# Designing an antibody against a CRM domain-containing protein

The target is a CRM domain-containing protein from Bacillales, or possibly one domain of it. Its site combines basic and acidic helical patches, hydrophobic strand residues and adjoining loops.

Target sequence: MLTGPQKRFLRKEAHGLQPIFQVGKGGVNPNMVSQISDALLARELLKVSVLQNCEVPKEEVAEMLSERTGSELVQLIGRTIILYKESHKNKQIELP

Starting antibody Fv: VH: QITLKESGPTLVKPTQTLTLTCTVSGFFGTIKNIHWIRQPPGKALEWLGVISKEGTKDYNAAFMSRLTITKDNSKNQVVLTMNNMDPVDTATYYCARSGLWTYALFYWGQGTLVTVSS VL: DIQMTQSPSSLSASVGDRVTITCKASQDIGDDLAWYQQKPGKAPKLLIYDATERRTGVPDRFSGSGYGTDFTFTISSLQPEDIATYFCQQDFSDPLTFGQGTKLEIK

Predicted starting complex, target first:
């Protein structure tokens, strides 16, 4: 789990980002996990939105994504999930 | 649906050791962050400690000399052991699960009242 | 340890009223604050996390605001089922600490 300073830093870094994945009625599936994992490897920090038609509570979606992609859950705000994973291949972010 | 249930004795004599078990169900993978909290009758909640998903333990300093939290992922159980019980330790004991990004307590067991008396 | 001071300790209001409860932390905790509802004989229920975020399933009439040391919990239009004790909790640092609670009753 991220430290308080690390969470605050990543929240600032994420301000300008737009969600690039959406979780809909079908919920979280292996193909989506694979796509998010690839995006984390390229970007380290990204947003996922939970659509209103998703039957799984947004809090559970957030935890499933974090666990299944091996990423840190930075924030759940409204219906937007912010994920972080250090990429040794494409490192871009230095945590405090 | 994630559920938690506390089990163990409801009456303990002074100086005895309390052992409570939290059984967790309805989750995917390993047991997540599980906290123990107590509420003395008519008083505020008191945090006792946490065992993380990774097995790291953190205890409230006020209780750490007599407190142990362990988990068994194969049984989906988290166990609280509290030594040298005293009548002031009479309280409802809860296990609760926090989120992965916050120690806000999203899921609570129903609680079990533990009375410490002769 | 971070002390959480709530006010008022009890409150009586009519159905439809706006209810406001405050919580003050003894140090800056950012937005690391949660609000709970607890009915007699029941476990607490989380309503608000991260000071302002409503948990899924919590009615829109419940809201939270604040940052740093001063936090506010609001019920915009009190309903009969909202009779409970409400309390705050900080999750900024160990040990986690809770307010003493505000007992809410209907007139």
């Amino acid at each position: 789990m991220l430290t308080g300073p690390q969470k605050r830093f990543l929240r600032k870094e994420a301000h300008g980002l737009q969600p690039i994945f959406q979780v809909g009625k079908g919920g979280v599936n292996p193909n989506m996990v694979s796509q998010i994992s690839d995006a984390l490897l390229a970007r380290e920090l990204l947003k996922v939105s939970v659509l209103q038609n998703c039957e799984v509570p947004k809090e559970e979606v957030a935890e499933m994504l974090s666990e299944r992609t091996g990423s840190e859950l930075v924030q759940l705000i409204g219906r937007t999930i912010i994920l972080y994973k250090e990429s040794h291949k494409n490192k871009q972010i230095e945590l405090p | 649906q994630i559920t938690l249930k506390e089990s163990g004795p409801t009456l303990v004599k002074p100086t005895q050791t309390l052992t409570l078990t939290c059984t967790v169900s309805g989750f995917f993978g390993t047991i997540k962050n599980i906290h123990w909290i107590r509420q003395p009758p008519g008083k505020a909640l008191e945090w006792l400690g946490v065992i993380s998903k990774e097995g790291t333990k953190d205890y409230n300093a006020a209780f750490m000399s007599r407190l142990t939290i362990t988990k068994d992922n194969s049984k989906n159980q988290v166990v609280l052991t509290m030594n040298n019980m005293d009548p002031v330790d009479t309280a409802t004991y809860y296990c609760a699960r926090s989120g992965l990004w916050t120690y806000a307590l999203f899921y609570w067991g129903q609680g079990t009242l533990v009375t410490v008396s002769s | 340890d971070i002390q959480m001071t709530q006010s008022p300790s009890s409150l009586s209001a009519s159905v439809g009223d706006r209810v406001t409860i405050t919580c003050k932390a003894s140090q800056d905790i950012g937005d690391d604050l949660a609000w709970y509802q607890q009915k007699p004989g029941k476990a607490p229920k989380l309503l608000i996390y991260d000071a302002t975020e409503r948990r899924t399933g919590v009615p829109d009439r419940f809201s939270g605001s604040g940052y740093g040391t001063d936090f506010t919990f609001t019920i915009s239009s009190l309903q009969p089922e909202d009779i409970a004790t409400y309390f705050c909790q900080q999750d900024f640092s160990d040990p986690l600490t809770f307010g003493q609670g505000t007992k809410l009753e209907i007139k």

All structures and binding effects here are inferred by computation rather than observed. Numbering runs sequentially along each chain. Each design modifies the parent sequence, meaning the best so far.

## Light-chain tyrosine in place of Gly30, glutamate in place of Asp32

Problem: In CDR-L1, Gly30 makes no steady contact and Asp32 grazes target Lys7. Is it correct to say this design outperforms the starting antibody?

Solution: Correct; predicted binding is far better, and both substitutions carry forward. Tyr30 rests against target Arg8, while Glu32 forms salt bridges with target Lys7 and Arg8. Added packing and a longer acidic side chain may both contribute.

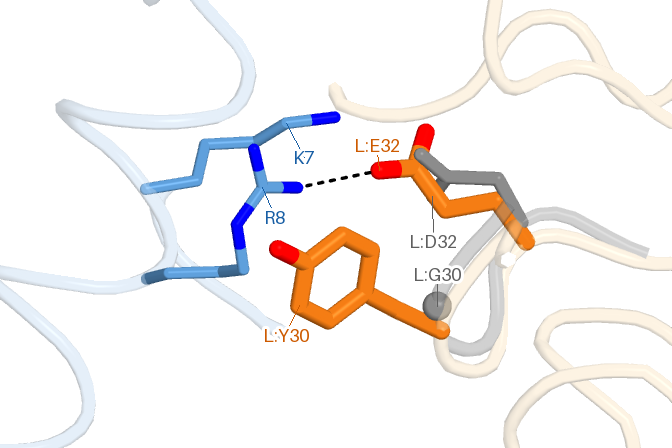
Light-chain substitutions Tyr30 and Glu32 with target Lys7 and Arg8 (old side chains gray, new orange, target blue). These views use one predicted model apiece and draw its polar contacts as dashes; a bond that most other predictions lack is treated as absent in the text.

## Heavy-chain glutamine in place of Phe106

Problem: Phe106, in CDR-H3, brushes target Glu59. Would glutamine be preferred for engaging the target?

Solution: No, the parent sequence is predicted to bind far better. Gln106 only skims target Glu59 and Glu63, while heavy-chain Leu100 and light-chain Glu32 lose contacts. A hydrophobic residue here may support the loop.

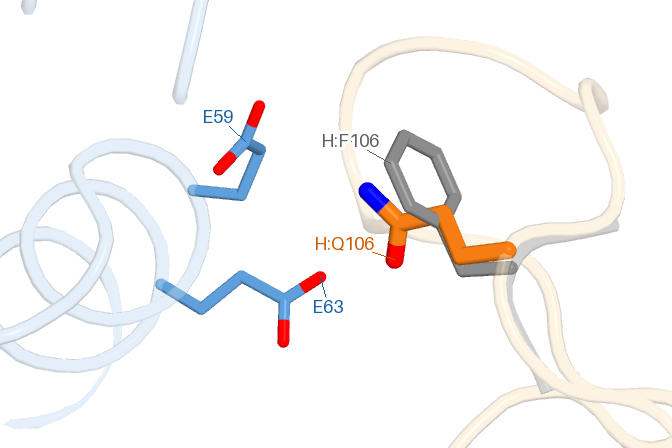
Heavy-chain substitution Gln106 with target Glu59 and Glu63.

## Heavy-chain tryptophan in place of Leu100

Problem: Leu100, in CDR-H3, lies against target Glu63 and Glu67, its backbone hydrogen-bonding to Glu63. Would tryptophan be a gain or a loss?

Solution: A large predicted loss. Trp100 additionally reaches target Ser66 and Leu73 but loses the hydrogen bond, perhaps because its bulk displaces the backbone.

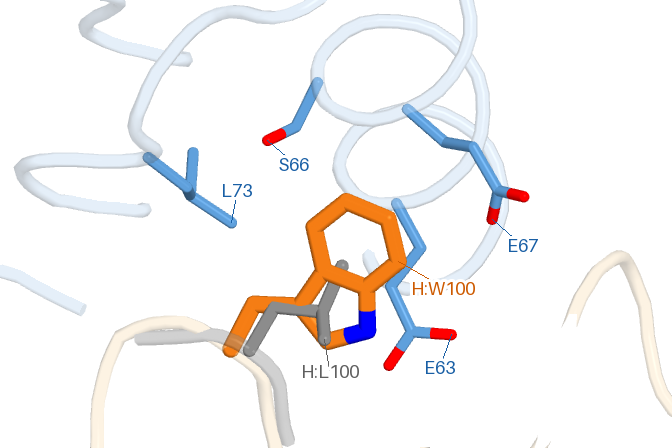
Heavy-chain substitution Trp100 with target Glu63, Ser66, Glu67 and Leu73.

## Heavy-chain leucine in place of Phe106, light-chain glutamine in place of Glu53

Problem: Phe106 grazes target Glu59; Glu53, in CDR-L2, contacts target Ile77 and hydrogen-bonds to the Gly78 backbone. Is it correct to expect better binding?

Solution: Correct; modelled binding improves, and both substitutions carry forward. Gln53 keeps the same contacts, and Leu106 brushes target Glu63. The contacts do not reveal which substitution helps.

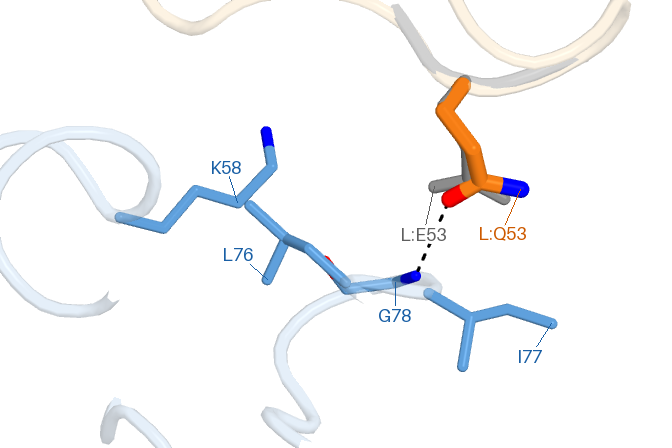
Light-chain substitution Gln53 with target Ile77 and Gly78.

## Heavy-chain lysine in place of Phe28, light-chain threonine in place of Tyr49

Problem: Phe28, in CDR-H1, skims target Glu67; framework Tyr49 packs against and hydrogen-bonds to target Glu59. Would this design be preferred?

Solution: No, predicted binding is far worse. Neither new residue holds a contact, and salt bridges shift elsewhere. Threonine is probably too short to reach Glu59, though losing Phe28 may also matter.

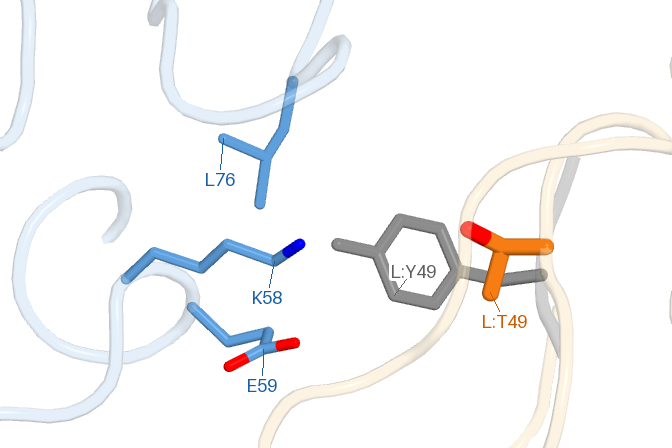
Light-chain substitution Thr49 with target Lys58, Glu59 and Leu76.

## Heavy-chain isoleucine in place of Gly99, serine in place of Trp101

Problem: In CDR-H3, Gly99 grazes target Met1 and Glu63. Trp101 nestles against target Glu59, Glu63, Leu73 and Leu76, its backbone hydrogen-bonding to Lys7. Is this pair a gain or a loss?

Solution: A large computed loss. Ile99 makes no steady contact; Ser101 retains only the hydrogen bond and Leu73 packing. Losing the broad ring is a plausible cause, but isoleucine may also strain the loop.

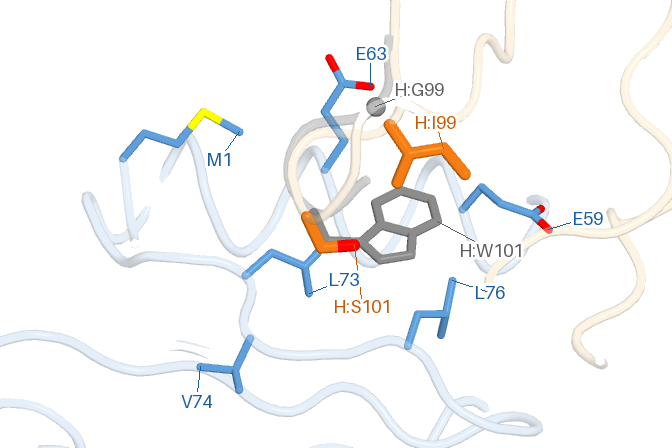
Heavy-chain substitutions Ile99 and Ser101 with target Met1, Glu59, Glu63, Leu73 and Leu76.

## Heavy-chain glycine in place of Phe28, valine in place of Tyr103

Problem: Phe28 brushes target Glu67; Tyr103, in CDR-H3, rests against target Met1. Is it correct to say this design outperforms the parent sequence?

Solution: Incorrect; it is predicted to underperform greatly. Both contacts disappear, and light-chain Tyr49 releases target Glu59. Either substitution could be unsettling the wider interface.

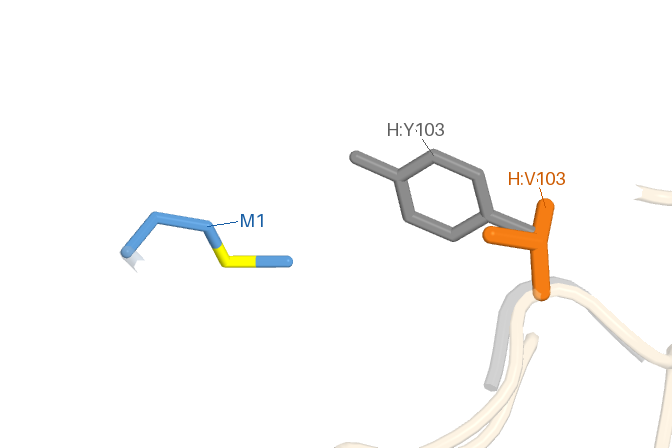
Heavy-chain substitution Val103 with target Met1.

## Heavy-chain glutamate in place of Trp101

Problem: Trp101 spans the target's acidic helix and strand leucines. Would glutamate be preferred?

Solution: No, expected binding is far worse. Glu101 keeps only its backbone bond to target Lys7 and packing against Leu73, and neighbouring heavy-chain Leu100 loses contacts. A smaller, negative side chain probably suits neither the leucines nor the glutamates.

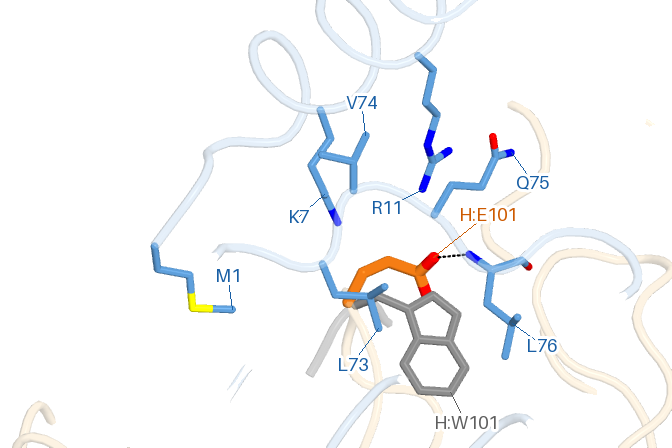
Heavy-chain substitution Glu101 with target Lys7, Leu73 and Leu76.

## Heavy-chain glutamate in place of Lys53

Problem: Lys53, in CDR-H2, pairs with target Glu67 in the starting antibody but has no steady contact in the parent sequence. Would reversing its charge be a gain or a loss?

Solution: Neither; predicted binding is similar, so the parent sequence stays. Glu53 also lacks a partner, which may explain the tolerance.

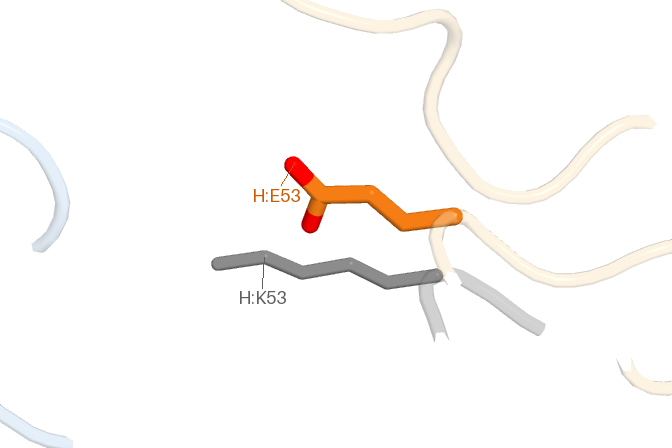
Heavy-chain glutamate in place of Lys53.

## Heavy-chain leucine in place of Trp101

Problem: Trp101 covers target Glu59, Glu63, Leu73 and Leu76. Is it correct to say leucine outperforms it?

Solution: Incorrect; modelled binding is far worse. Leu101 keeps the backbone bond and contacts target Leu73, Gln75 and Leu76, but loses both glutamates. Hydrophobicity alone seems insufficient without tryptophan's reach.

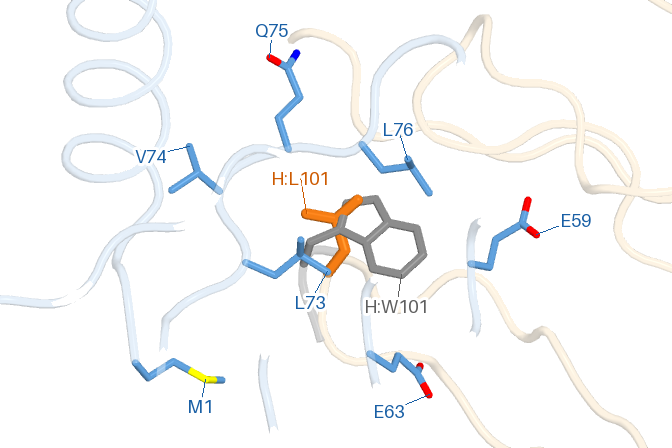
Heavy-chain substitution Leu101 with target Glu59, Glu63, Leu73, Gln75 and Leu76.

## Light-chain alanine in place of Asp91

Problem: Asp91, in CDR-L3, has no lasting target contact. Would alanine be preferred?

Solution: Yes, it is predicted to bind better and carries forward. Ala91 also makes no steady contact, but heavy-chain Leu106 now packs against target Glu59. The benefit appears indirect, perhaps because removing a charge lets CDR-H3 settle.

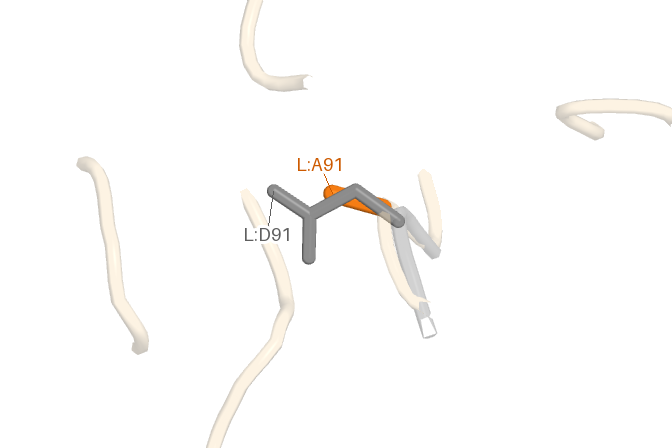
Light-chain alanine in place of Asp91.

## Light-chain leucine in place of Arg55, glutamate in place of Phe92

Problem: Arg55, in CDR-L2, skims target Lys58 and Glu59; Phe92, in CDR-L3, grazes target Arg8. Would this pair be a gain or a loss?

Solution: Neither, by prediction, so the parent sequence stays. Leu55 packs against Glu59 and Glu92 forms a salt bridge with Arg8. However, heavy-chain Leu106 and light-chain Glu32 lose those same interactions, suggesting an even trade.

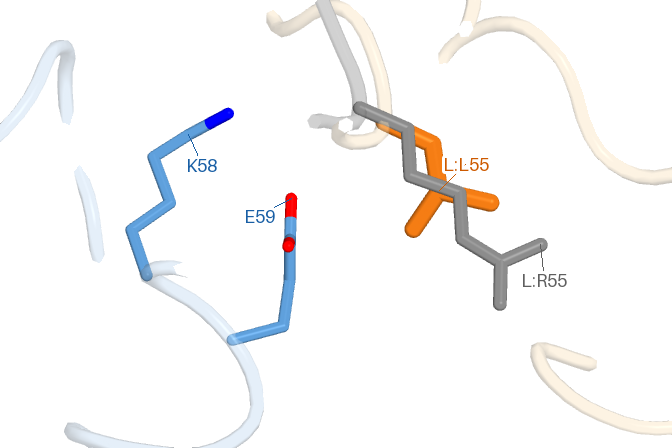
Light-chain substitution Leu55 with target Lys58 and Glu59.

## Light-chain glutamine in place of Tyr30

Problem: Tyr30 lies against target Arg8. Is it correct to say glutamine outperforms it?

Solution: Incorrect; computed binding is worse. Gln30 still contacts Arg8, but light-chain Thr56 loses its hydrogen bond to the target Lys58 backbone. An aromatic face may suit arginine's flat, charged group better.

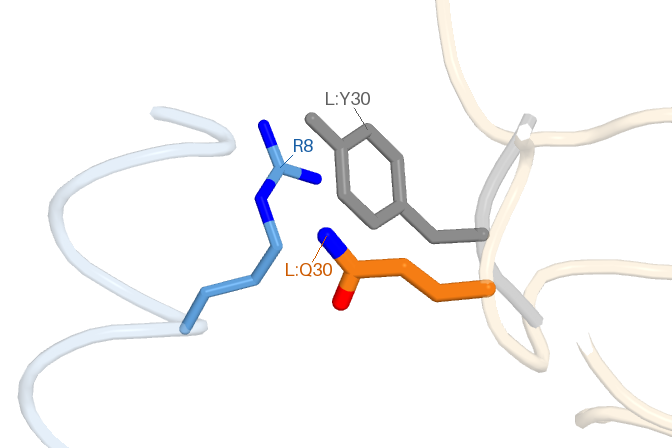
Light-chain substitution Gln30 with target Arg8.

## Heavy-chain aspartate in place of Thr30, asparagine in place of Tyr103

Problem: Thr30, in CDR-H1, has no steady contact; Tyr103 meets target Met1. Would this design be preferred?

Solution: No; predicted binding is on par, and the parent sequence stays. Neither new residue engages the target, suggesting that the Met1 contact is dispensable, unless Asp30 compensates.

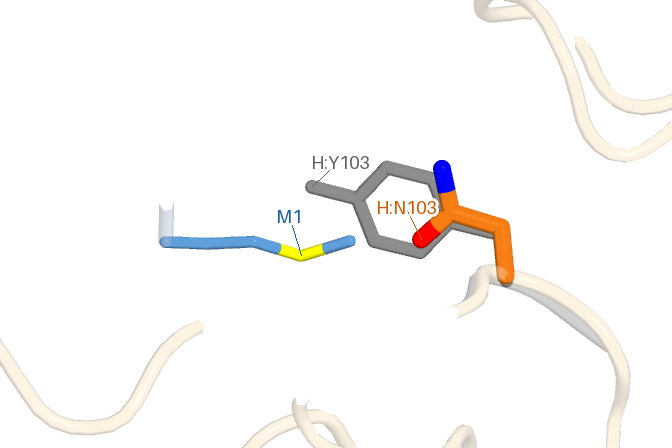
Heavy-chain substitution Asn103 with target Met1.

## Heavy-chain glutamine in place of Tyr103, phenylalanine in place of Leu106

Problem: Tyr103 contacts target Met1, and Leu106 target Glu59. Would this pair be a gain or a loss?

Solution: A predicted loss. Gln103 releases Met1, Phe106 keeps Glu59, and light-chain Thr56 loses its bond to target Lys58. Since losing Met1 can be tolerated, phenylalanine may be responsible, although no design isolates it.

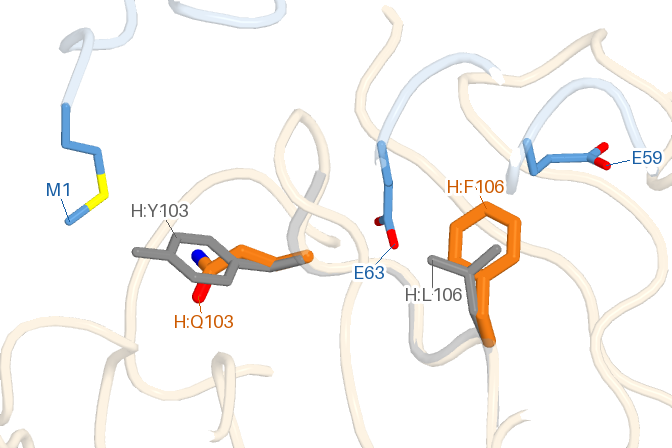
Heavy-chain substitutions Gln103 and Phe106 with target Met1, Glu59 and Glu63.

## Heavy-chain tyrosine in place of Lys32, light-chain glutamine in place of Arg54

Problem: Lys32, in CDR-H1, packs against target Glu67 and forms a salt bridge with it. The backbone of Arg54, in CDR-L2, hydrogen-bonds to target Lys58. Is it correct to expect better binding?

Solution: Incorrect; modelled performance is on par, and the parent sequence stays. Tyr32 keeps the packing and hydrogen-bonds to Glu67, while Gln54 preserves the backbone bond. Heavy-chain Phe28 gains packing against target Glu63 and Met64, but light-chain Thr56 loses its Lys58 bond, so the changes may cancel.

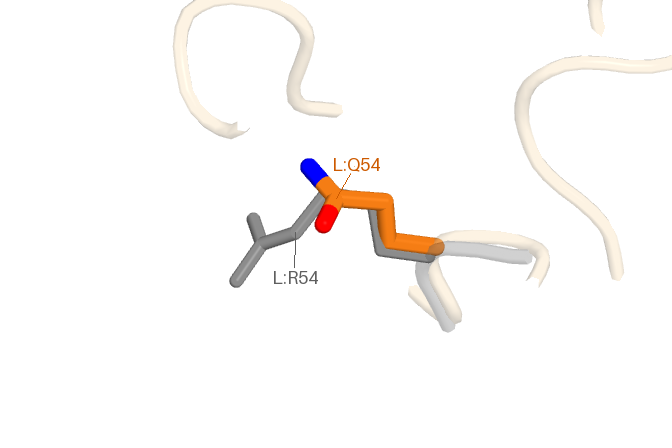
Light-chain glutamine in place of Arg54.

## What this target wants from a binder

The best design combines heavy-chain Leu106 with light-chain Tyr30, Glu32, Gln53 and Ala91. It is predicted to bind far better than the starting antibody, with a confidently modelled interface.

Final sequence: VH: QITLKESGPTLVKPTQTLTLTCTVSGFFGTIKNIHWIRQPPGKALEWLGVISKEGTKDYNAAFMSRLTITKDNSKNQVVLTMNNMDPVDTATYYCARSGLWTYALLYWGQGTLVTVSS VL: DIQMTQSPSSLSASVGDRVTITCKASQDIYDELAWYQQKPGKAPKLLIYDATQRRTGVPDRFSGSGYGTDFTFTISSLQPEDIATYFCQQAFSDPLTFGQGTKLEIK

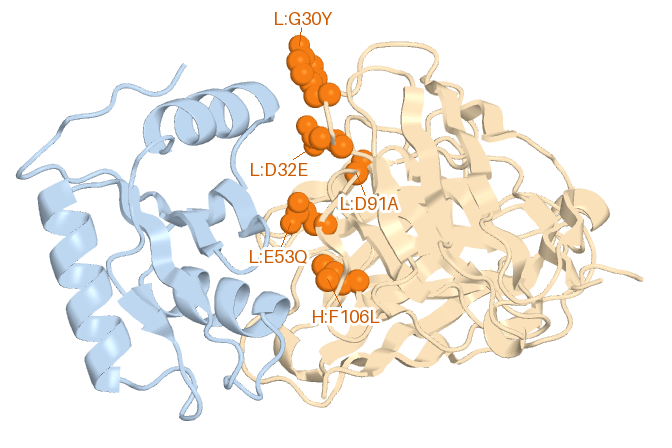
The final complex, target pale blue and antibody pale orange, with substituted side chains as orange spheres.

On the heavy chain, the predictions favor a broad tryptophan at 101 spanning the target's helix and strand, leucine at 100 against target Glu63 and Glu67, and a hydrophobic residue, probably leucine, at 106. Basic Arg97 and Lys32 pair with target Glu63 and Glu67, respectively.

On the light chain, they favor aromatic Tyr30 and acidic Asp31 and Glu32 facing target Lys7, Arg8 and Arg11, plus alanine over aspartate at 91. Tyr49 and Thr56 hydrogen-bond to target Glu59, and Gln53 to target Gly78.

The predictions argue against shrinking heavy-chain Trp101, or placing tryptophan at heavy-chain 100 or glutamine at 106. Replacing heavy-chain Phe28 or light-chain Tyr49 also looks risky, though that evidence comes only from paired substitutions.